# A nanobody against a DUF2442 domain

The target, a DUF2442 domain-containing protein from Gammaproteobacteria: MKLQAFEHKKQYVFVLEFEDHSRVEADLSSLLADYVEPSAIKTAQIDPDWGCLMFKDGMVDIEPKTLYKFAMKNQ

The starting nanobody: QVQLQESGGGLVQAGGSLRLSCAASGSTGPLKSVGWYRQAPGKLRELVAAITYGGRTDYADSVKGRFTISRDNAKNTVYLQMNSLKAEDTAVYYCNAVFLIGLVRLRYWGQGTQVTVSS

This is the structural model for those sequences.
Amino acid sequence: MKLQAFEHKKQYVFVLEFEDHSRVEADLSSLLADYVEPSAIKTAQIDPDWGCLMFKDGMVDIEPKTLYKFAMKNQ
Amino acid sequence: QVQLQESGGGLVQAGGSLRLSCAASGSTGPLKSVGWYRQAPGKLRELVAAITYGGRTDYADSVKGRFTISRDNAKNTVYLQMNSLKAEDTAVYYCNAVFLIGLVRLRYWGQGTQVTVSS
Repeated sequence: MKLQAFEHKKQYVFVLEFEDHSRVEADLSSLLADYVEPSAIKTAQIDPDWGCLMFKDGMVDIEPKTLYKFAMKNQ
Repeated sequence: QVQLQESGGGLVQAGGSLRLSCAASGSTGPLKSVGWYRQAPGKLRELVAAITYGGRTDYADSVKGRFTISRDNAKNTVYLQMNSLKAEDTAVYYCNAVFLIGLVRLRYWGQGTQVTVSS
């Protein structure tokens, strides 16, 4: 279940689109705040090989199935 | 804060051996996967060898049969045994380790250790 696209809204809130075309808006602060400082949120990108949401040039990432499950529970 | 400490680099004659170590400190969990990468002057960093938590290994074609990656999970340490060294193995070798903390993967790079193979 790869992440296909995202839109950063504010703080740690993202709209996430997965390869099954599901879209969900989720607050990712409980996942990210300890590892991604506010100034690094803009480094968000999708790893082209693995389809994971990553930050800080790949130093922090979330496995796509984990991100999907988390986002569905925290929308 | 997790820190990676590489050691074991140095100068060695062609045909010789070195053993690199990558020790993790500050970790609250086991290493999930570890890779050794190398970068020679003027070249891109390339994967040399990788090992998963379960022990599956993968090697670059240029080092197969000469290099062996292994791990000691109790010590959070990964080793690269380098045998039959060649001049083309000269590079800075970097450890790259992935940890899972909660639901997030954290990737760390070591500062690198120089390996120089003289003819």

The site combines the target's M59–I62 strand and neighbouring E63 with helical residues L31 and T66 and loop residue Y35. The nanobody, numbered sequentially, approaches through CDR3, whose R105 and R107 make backbone hydrogen bonds to target D61 and M59. All structures and binding effects here are model predictions, not experimental findings.

Mutations are always in the binder, and the residues they contact belong to the target. Each mutant is built on and compared with the incumbent, the best design so far.

## CDR3 and the surface around Y35

In I101L+L106K, the original I101 only grazes Y35, while L106 rests against Y35 and V60. Predicted binding is greatly reduced, and the complex cannot be modelled reliably. A charged lysine is plausibly a poor substitute for leucine on this hydrophobic patch, though I101L may contribute.

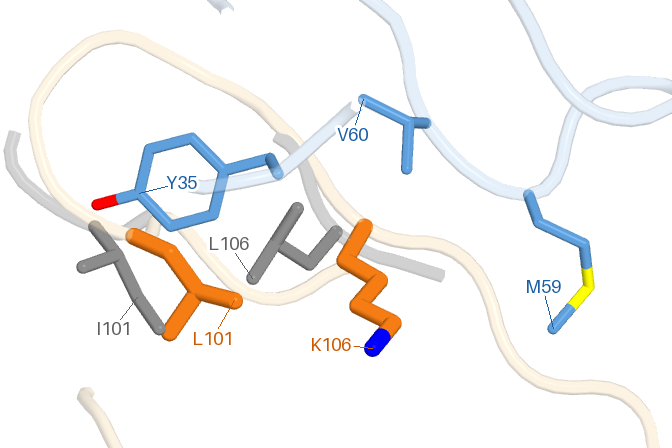
I101L+L106K near target Y35, M59 and V60, with old side chains gray, new ones orange and target residues blue. Only one of the repeated predictions is pictured each time, with dashes for its possible hydrogen bonds; only those that persist from model to model count as bonds in the text.

I101V+L103M alters the same light contact with Y35, together with the leucine that lies against L31 and T66. Predicted binding is essentially unchanged, and the starting design stays. V101 sits more firmly on Y35, and M103 keeps leucine's partners while reaching F70. These conservative hydrophobic swaps seem tolerated, but the added contact brings no clear gain.

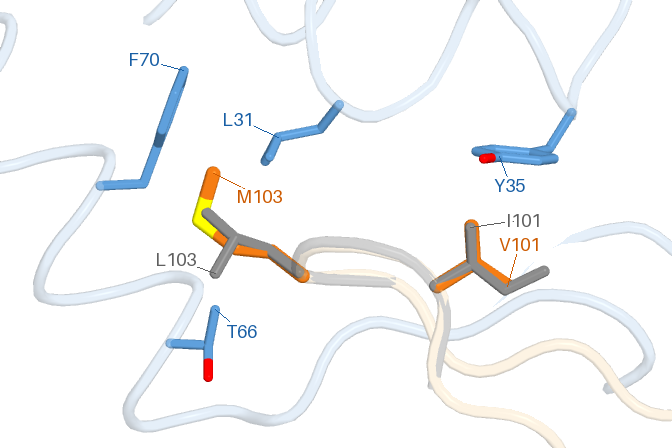
I101V+L103M with target L31, Y35, T66 and F70.

R105I+L106S replaces an arginine that forms a salt bridge with D61 and touches E63, along with the leucine on Y35 and V60. The mutant is predicted to bind much worse and has no dependable placement. Isoleucine cannot pair with a carboxylate and serine offers little hydrophobic surface, so either could be responsible.

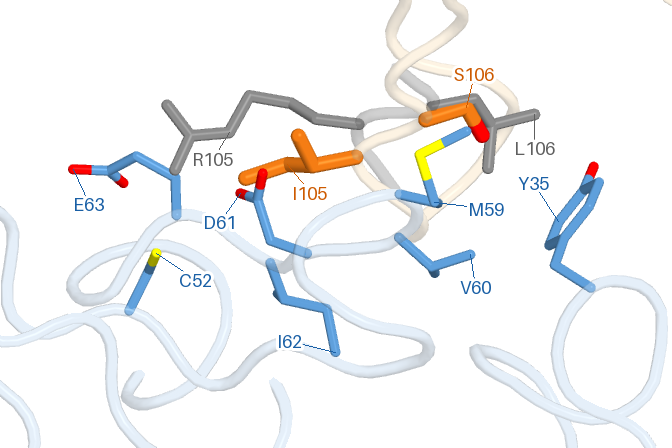
R105I+L106S laid onto the incumbent's pose, near target Y35, V60, D61 and E63.

R105M+L106I+Y108H changes those two residues again, plus a tyrosine that brushes M59. The modelled interface deteriorates sharply, leaving the binding mode uncertain. Position 106 stays hydrophobic here, so the trouble may lie in isoleucine's different branching, the loss of a polar partner for D61, or the new histidine.

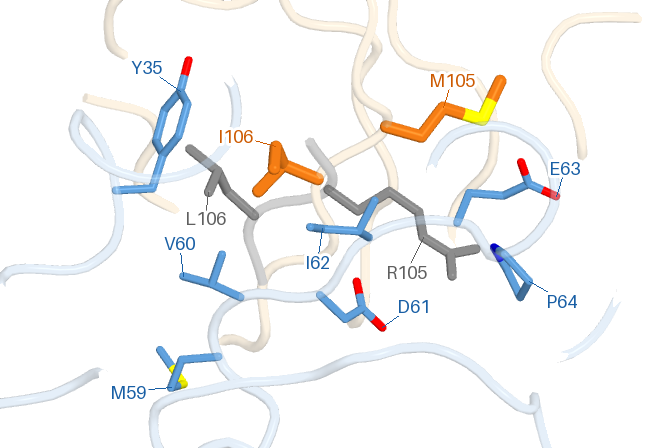
R105M+L106I with target Y35, V60, D61 and E63.

I101F+L103V+L106I+Y108G leaves R105 alone and changes side chains that meet Y35, L31, T66, V60 and, lightly, M59. Predicted binding falls steeply, with no trustworthy pose. Keeping the arginine is evidently not enough. L106I recurs, but its companions prevent a verdict on it.

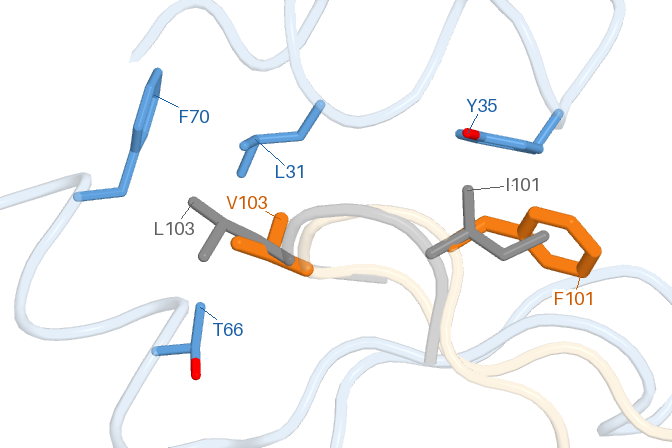
I101F+L103V with target L31, Y35, T66 and F70.

## Along the target's M59–E63 stretch

In L103G+R107Y, the outgoing leucine contacts L31 and T66, and the outgoing arginine lies along M59 while bonding to its backbone. Predicted binding is improved, and this mutant becomes the incumbent.

G103 gives up the side-chain packing but makes a backbone hydrogen bond to E63, which binder L100 now also touches. Y107 keeps the M59 interactions and adds packing and a hydrogen bond to D61. Glycine's conformational freedom may let the loop extend its backbone pairing, while tyrosine supplies both a flat surface and a polar tip. The two mutations share the credit.

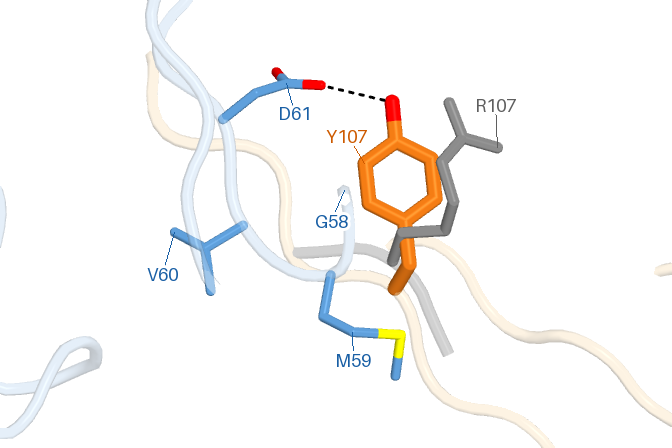
R107Y with target G58, M59, V60 and D61.

V104F+Y107I changes the valine against L31 and Y35 and the tyrosine spanning M59 and D61. This mutant is predicted to bind worse. F104 reaches further, adding L32, V60 and I62, but I107 holds only M59, and binder L100 and R105 both lose touch with E63. The extra hydrophobic contact apparently does not repay what is lost around the acidic residues.

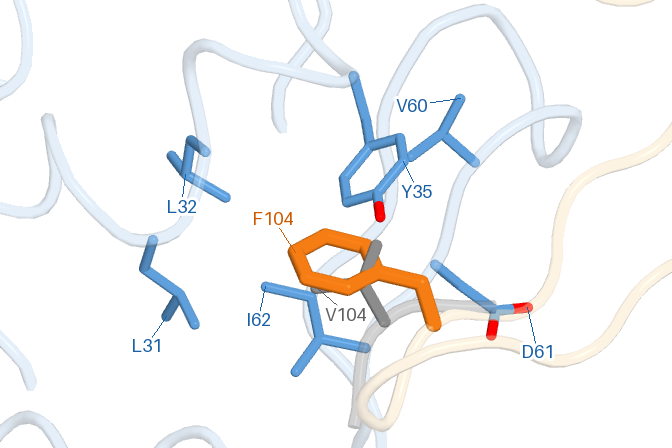
V104F with target L31, L32, Y35, V60 and I62.

G103V+V104Y+R105N+Y107K involves the backbone bond to E63, the valine on L31 and Y35, and the side chains engaging D61. The modelled interface deteriorates badly, and no convincing arrangement emerges. Valine restricts the backbone far more than glycine does, which could matter, but too much changes to single it out.

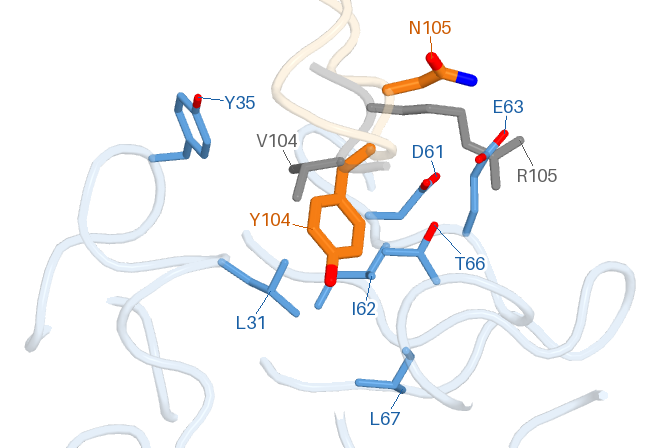
V104Y+R105N laid onto the incumbent's pose, near target L31, Y35, D61 and E63.

I101F+R105I+L106R+Y108R covers the light Y35 contact, the D61 salt bridge, the leucine on Y35 and V60, and a tyrosine now without a lasting partner. Predicted binding is much reduced and the docking is unresolved. The exchange at 105 and 106 would put a hydrocarbon beside the aspartate and a charge on the hydrophobic patch, a likely mismatch on both sides.

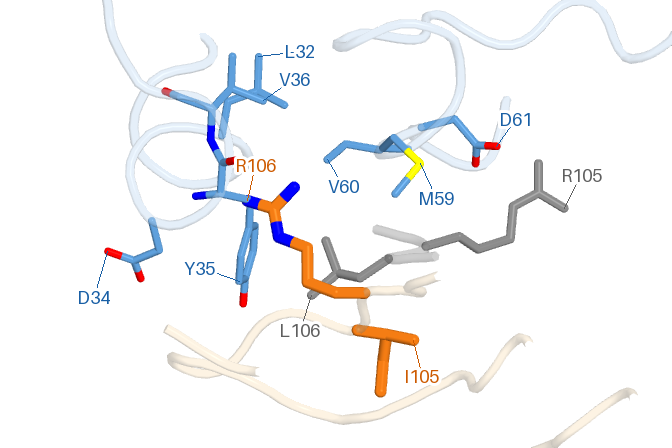
R105I+L106R laid onto the incumbent's pose, near target Y35, V60 and D61.

## The CDR3 turn and its neighbours

L100Y+I101W enlarges the leucine resting on E63 and the isoleucine skimming Y35. The mutant is predicted to bind far worse. W101 does settle against Y35, and R105 gains a salt bridge to E63, but Y100 hardly reaches E63 and G103 loses its backbone bond. The bulky pair may distort the turn, at a cost the new contacts cannot cover.

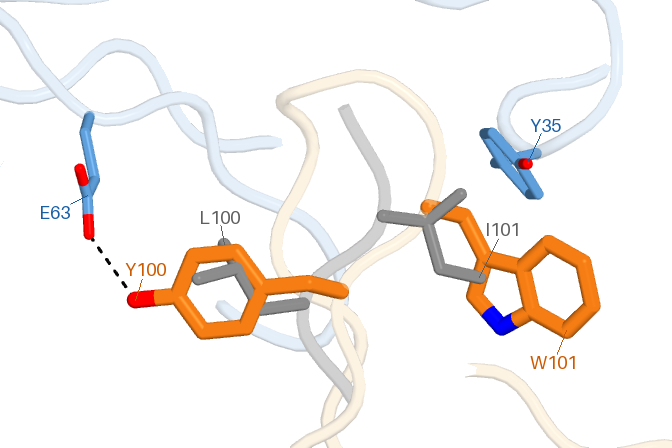
L100Y+I101W with target Y35 and E63.

R56I+I101P+G102P+R105H replaces a CDR2 arginine with no persistent contact, two residues that lightly touch Y35, L31 and T66, and the arginine paired with D61. Predicted binding drops heavily, and the model finds no secure pose. Consecutive prolines might constrain the turn too tightly, although the other mutations cannot yet be excluded.

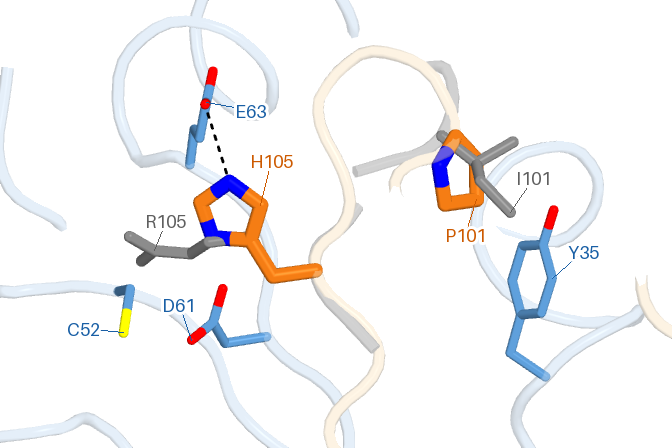
I101P+R105H with target Y35, D61 and E63.

G102R+G103V+L106I+Y107W changes the glycine near L31 and T66, the glycine bonded to E63, the leucine on Y35 and V60, and the tyrosine across M59 and D61. The modelled interface deteriorates severely, with the nanobody's position in doubt. Removing both glycines could block the turn's preferred shape, and L106I is again a possible contributor.

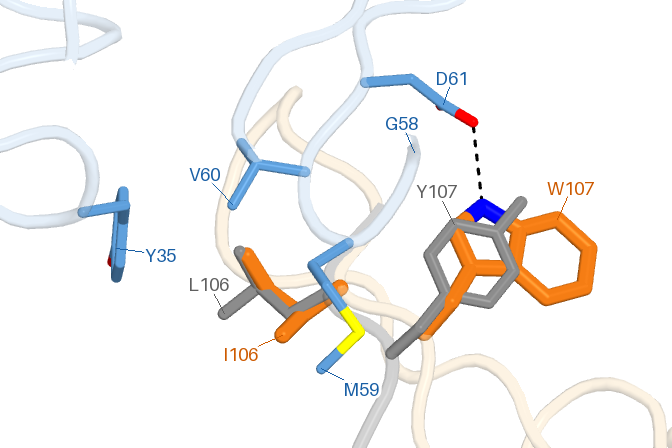
L106I+Y107W with target Y35, M59, V60 and D61.

L100F+I101P+R105H starts from leucine on E63, isoleucine just reaching Y35, and arginine contacting D61 and E63. The modelled interface improves, and all three mutations pass into the new incumbent.

F100 keeps the E63 contact, and P101 nestles against Y35. H105 retains the backbone bond and packing with D61, with a hydrogen bond in place of the salt bridge, so that ion pair is dispensable in this setting. A single proline may help preshape the turn. Because I101P and R105H also appear in the mutant with consecutive prolines, its poor result probably reflects R56I, G102P or the absence of F100.

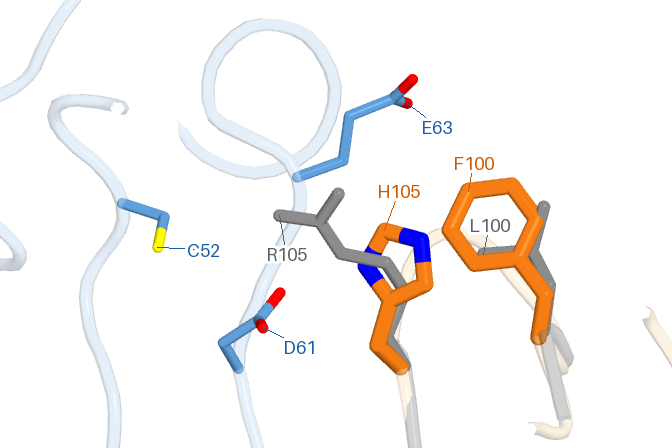
L100F+R105H with target C52, D61 and E63.

G102R+H105L+Y107Q alters the glycine close to L31 and T66 and both residues that hydrogen-bond to D61, one of which also covers M59. Predicted binding is strongly reduced, and no reliable complex results. Leucine has no side-chain donor for D61, glutamine lacks tyrosine's ring, and arginine might crowd the turn.

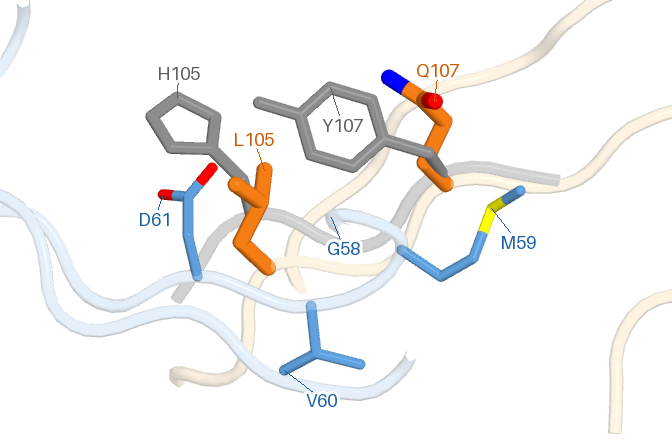
H105L+Y107Q laid onto the incumbent's pose, near target M59, V60 and D61.

G102A+G103D+L106Q replaces the glycines facing L31, T66 and E63 and the leucine on Y35 and V60. This one is predicted to bind much worse, without a settled orientation. Aspartate would bring negative charge close to E63, and glutamine would put a polar group on the hydrophobic patch, so either is a reasonable suspect.

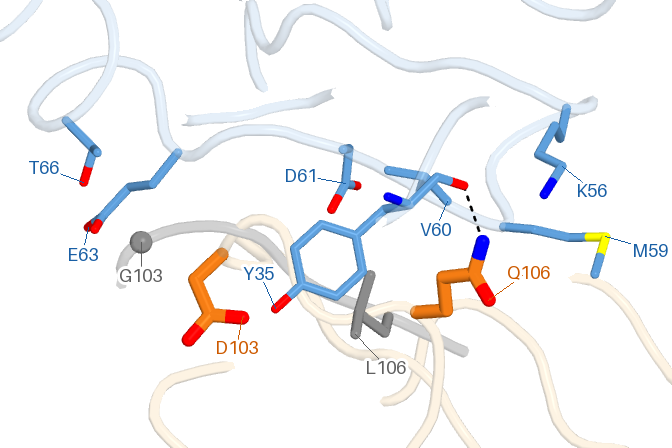
G103D+L106Q with target Y35, V60, E63 and T66.

T28I+F100L+G103R+Y107F combines a CDR1 threonine that grazes Y35 with two contacts to E63 and the tyrosine bonded to M59 and D61. Predicted binding suffers a large reduction. The pose shifts: I28 and L100 have no stable partners, R103 only brushes T66, and H105 moves its packing from D61 to E63. F107 touches D61 but makes neither of tyrosine's hydrogen bonds. The loss of backbone bonds at both 103 and 107 suggests that the strand pairing has come apart at its ends.

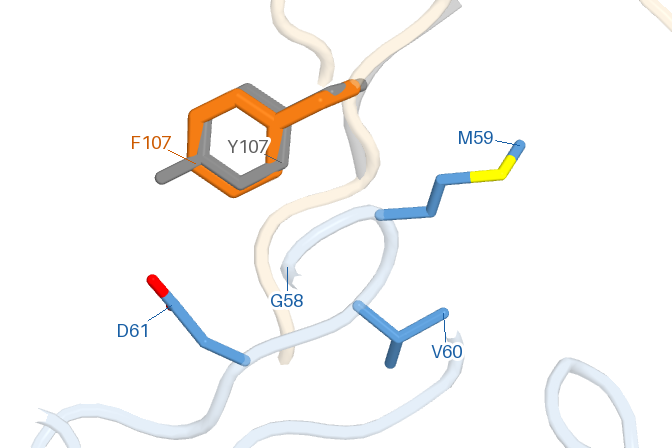
Y107F with target G58, M59, V60 and D61.

## The periphery and the flanks of CDR3

T28L+P30H+R56I+F99L spans all three CDRs, and of the old residues only T28 reaches the target, faintly, at Y35. The mutant is predicted to bind better and takes over as incumbent. None of the new side chains makes a lasting contact, so the contacts do not explain the gain; an indirect effect on loop shape is possible. R56I is at least tolerated here, which turns suspicion for the earlier double-proline result towards G102P.

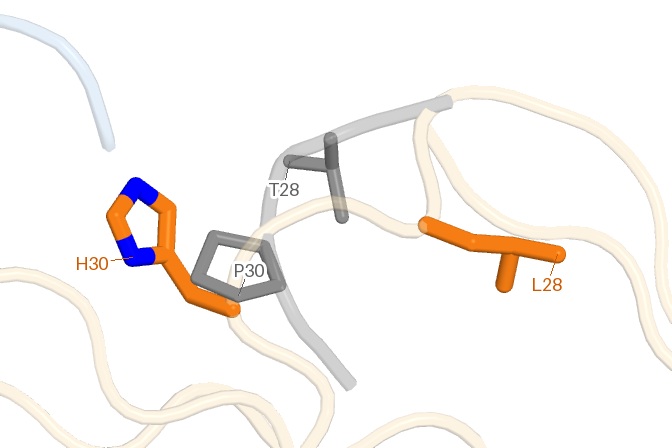
T28L+P30H, with the old binder laid onto the new pose and no target residue close enough to be drawn.

F100Y+G102S+G103N+Y107W changes the ring on E63, the glycine near L31 and T66, the glycine bonded to E63, and the tyrosine over M59 and D61. The modelled interface deteriorates greatly. In a displaced pose, Y100 leaves the target, S102 meets F70, N103 skims T66 and H105 picks up E63. W107 lies against D61 and E63, and its backbone bond goes to D61 instead of M59. The strand seems to have slipped out of register, perhaps because the turn has lost its glycines.

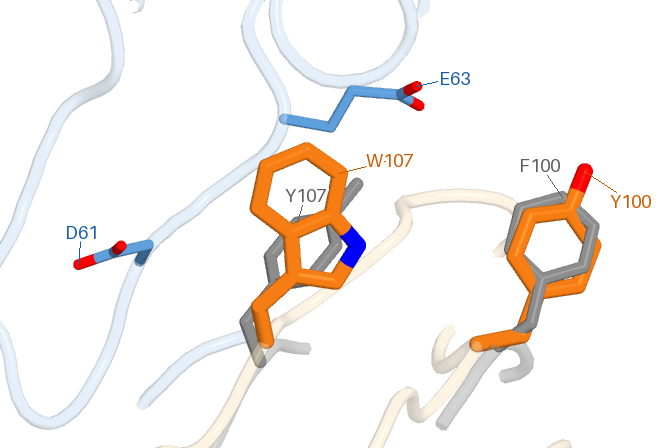
F100Y+Y107W, with the old binder laid onto the new pose, near target D61 and E63.

L28T+G29D+P101I+G103L changes two CDR1 residues that sit clear of the target, the proline on Y35 and the glycine bonded to E63. Predicted binding is reduced, and the incumbent stands.

T28 and D29 make no lasting contact, I101 holds Y35, L103 recovers L31 and T66, and V104 adds V60 and I62. However, the E63 backbone bond disappears, F100 leaves E63, H105 shifts its packing from D61 to E63, and the framework's W109 loses M59. Once more, added hydrophobic contact appears to be a poor trade for the fit along the strand.

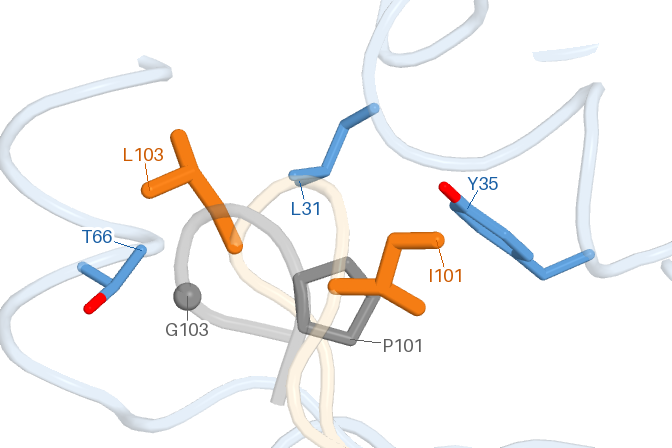
P101I+G103L with target L31, Y35 and T66.

## The interface as a whole

The best design carries T28L+P30H+R56I+F99L+L100F+I101P+L103G+R105H+R107Y. It is predicted to bind far better than the starting nanobody, and its interface is modelled with confidence.

Its sequence: QVQLQESGGGLVQAGGSLRLSCAASGSLGHLKSVGWYRQAPGKLRELVAAITYGGITDYADSVKGRFTISRDNAKNTVYLQMNSLKAEDTAVYYCNAVLFPGGVHLYYWGQGTQVTVSS

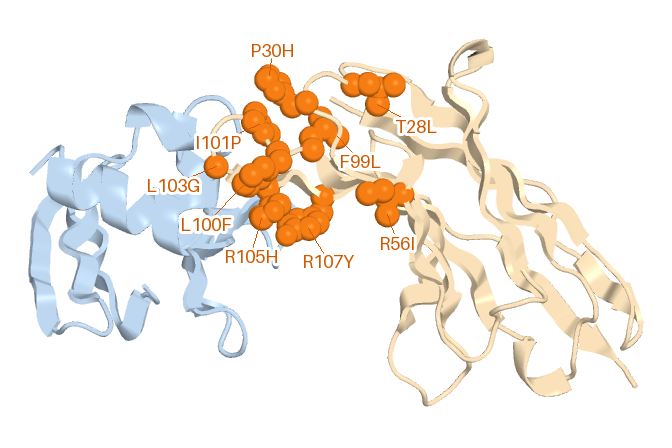
The final complex, with the target pale blue, the binder pale orange and side chains that differ from the start as orange spheres.

The predictions favor a CDR3 that runs along the target's strand, with backbone hydrogen bonds from binder G103, H105 and Y107 to target E63, D61 and M59. Position 105 is best served by a side chain that can donate a hydrogen bond to D61, as histidine and arginine can. At 107 the preference is tyrosine, which covers M59 and also bonds to D61. Binder F100 on E63 and W109 on M59 flank this pairing.

Towards target Y35, the favored binder residues are compact and nonpolar: P101, V104 and L106, with the leucine also meeting V60. Every mutant that replaces L106, even with isoleucine, has much weaker predicted binding. Glycine is favored at 102 and 103, although leucine and methionine at 103 perform similarly in the starting background. Since all mutations come in combinations, these preferences remain inferences.

The predictions argue against polar or charged residues at 106, purely hydrophobic ones at 105, consecutive prolines or the tyrosine–tryptophan pair in the turn, and extra hydrophobic bulk gained at the expense of the hydrogen bonds to M59, D61 and E63.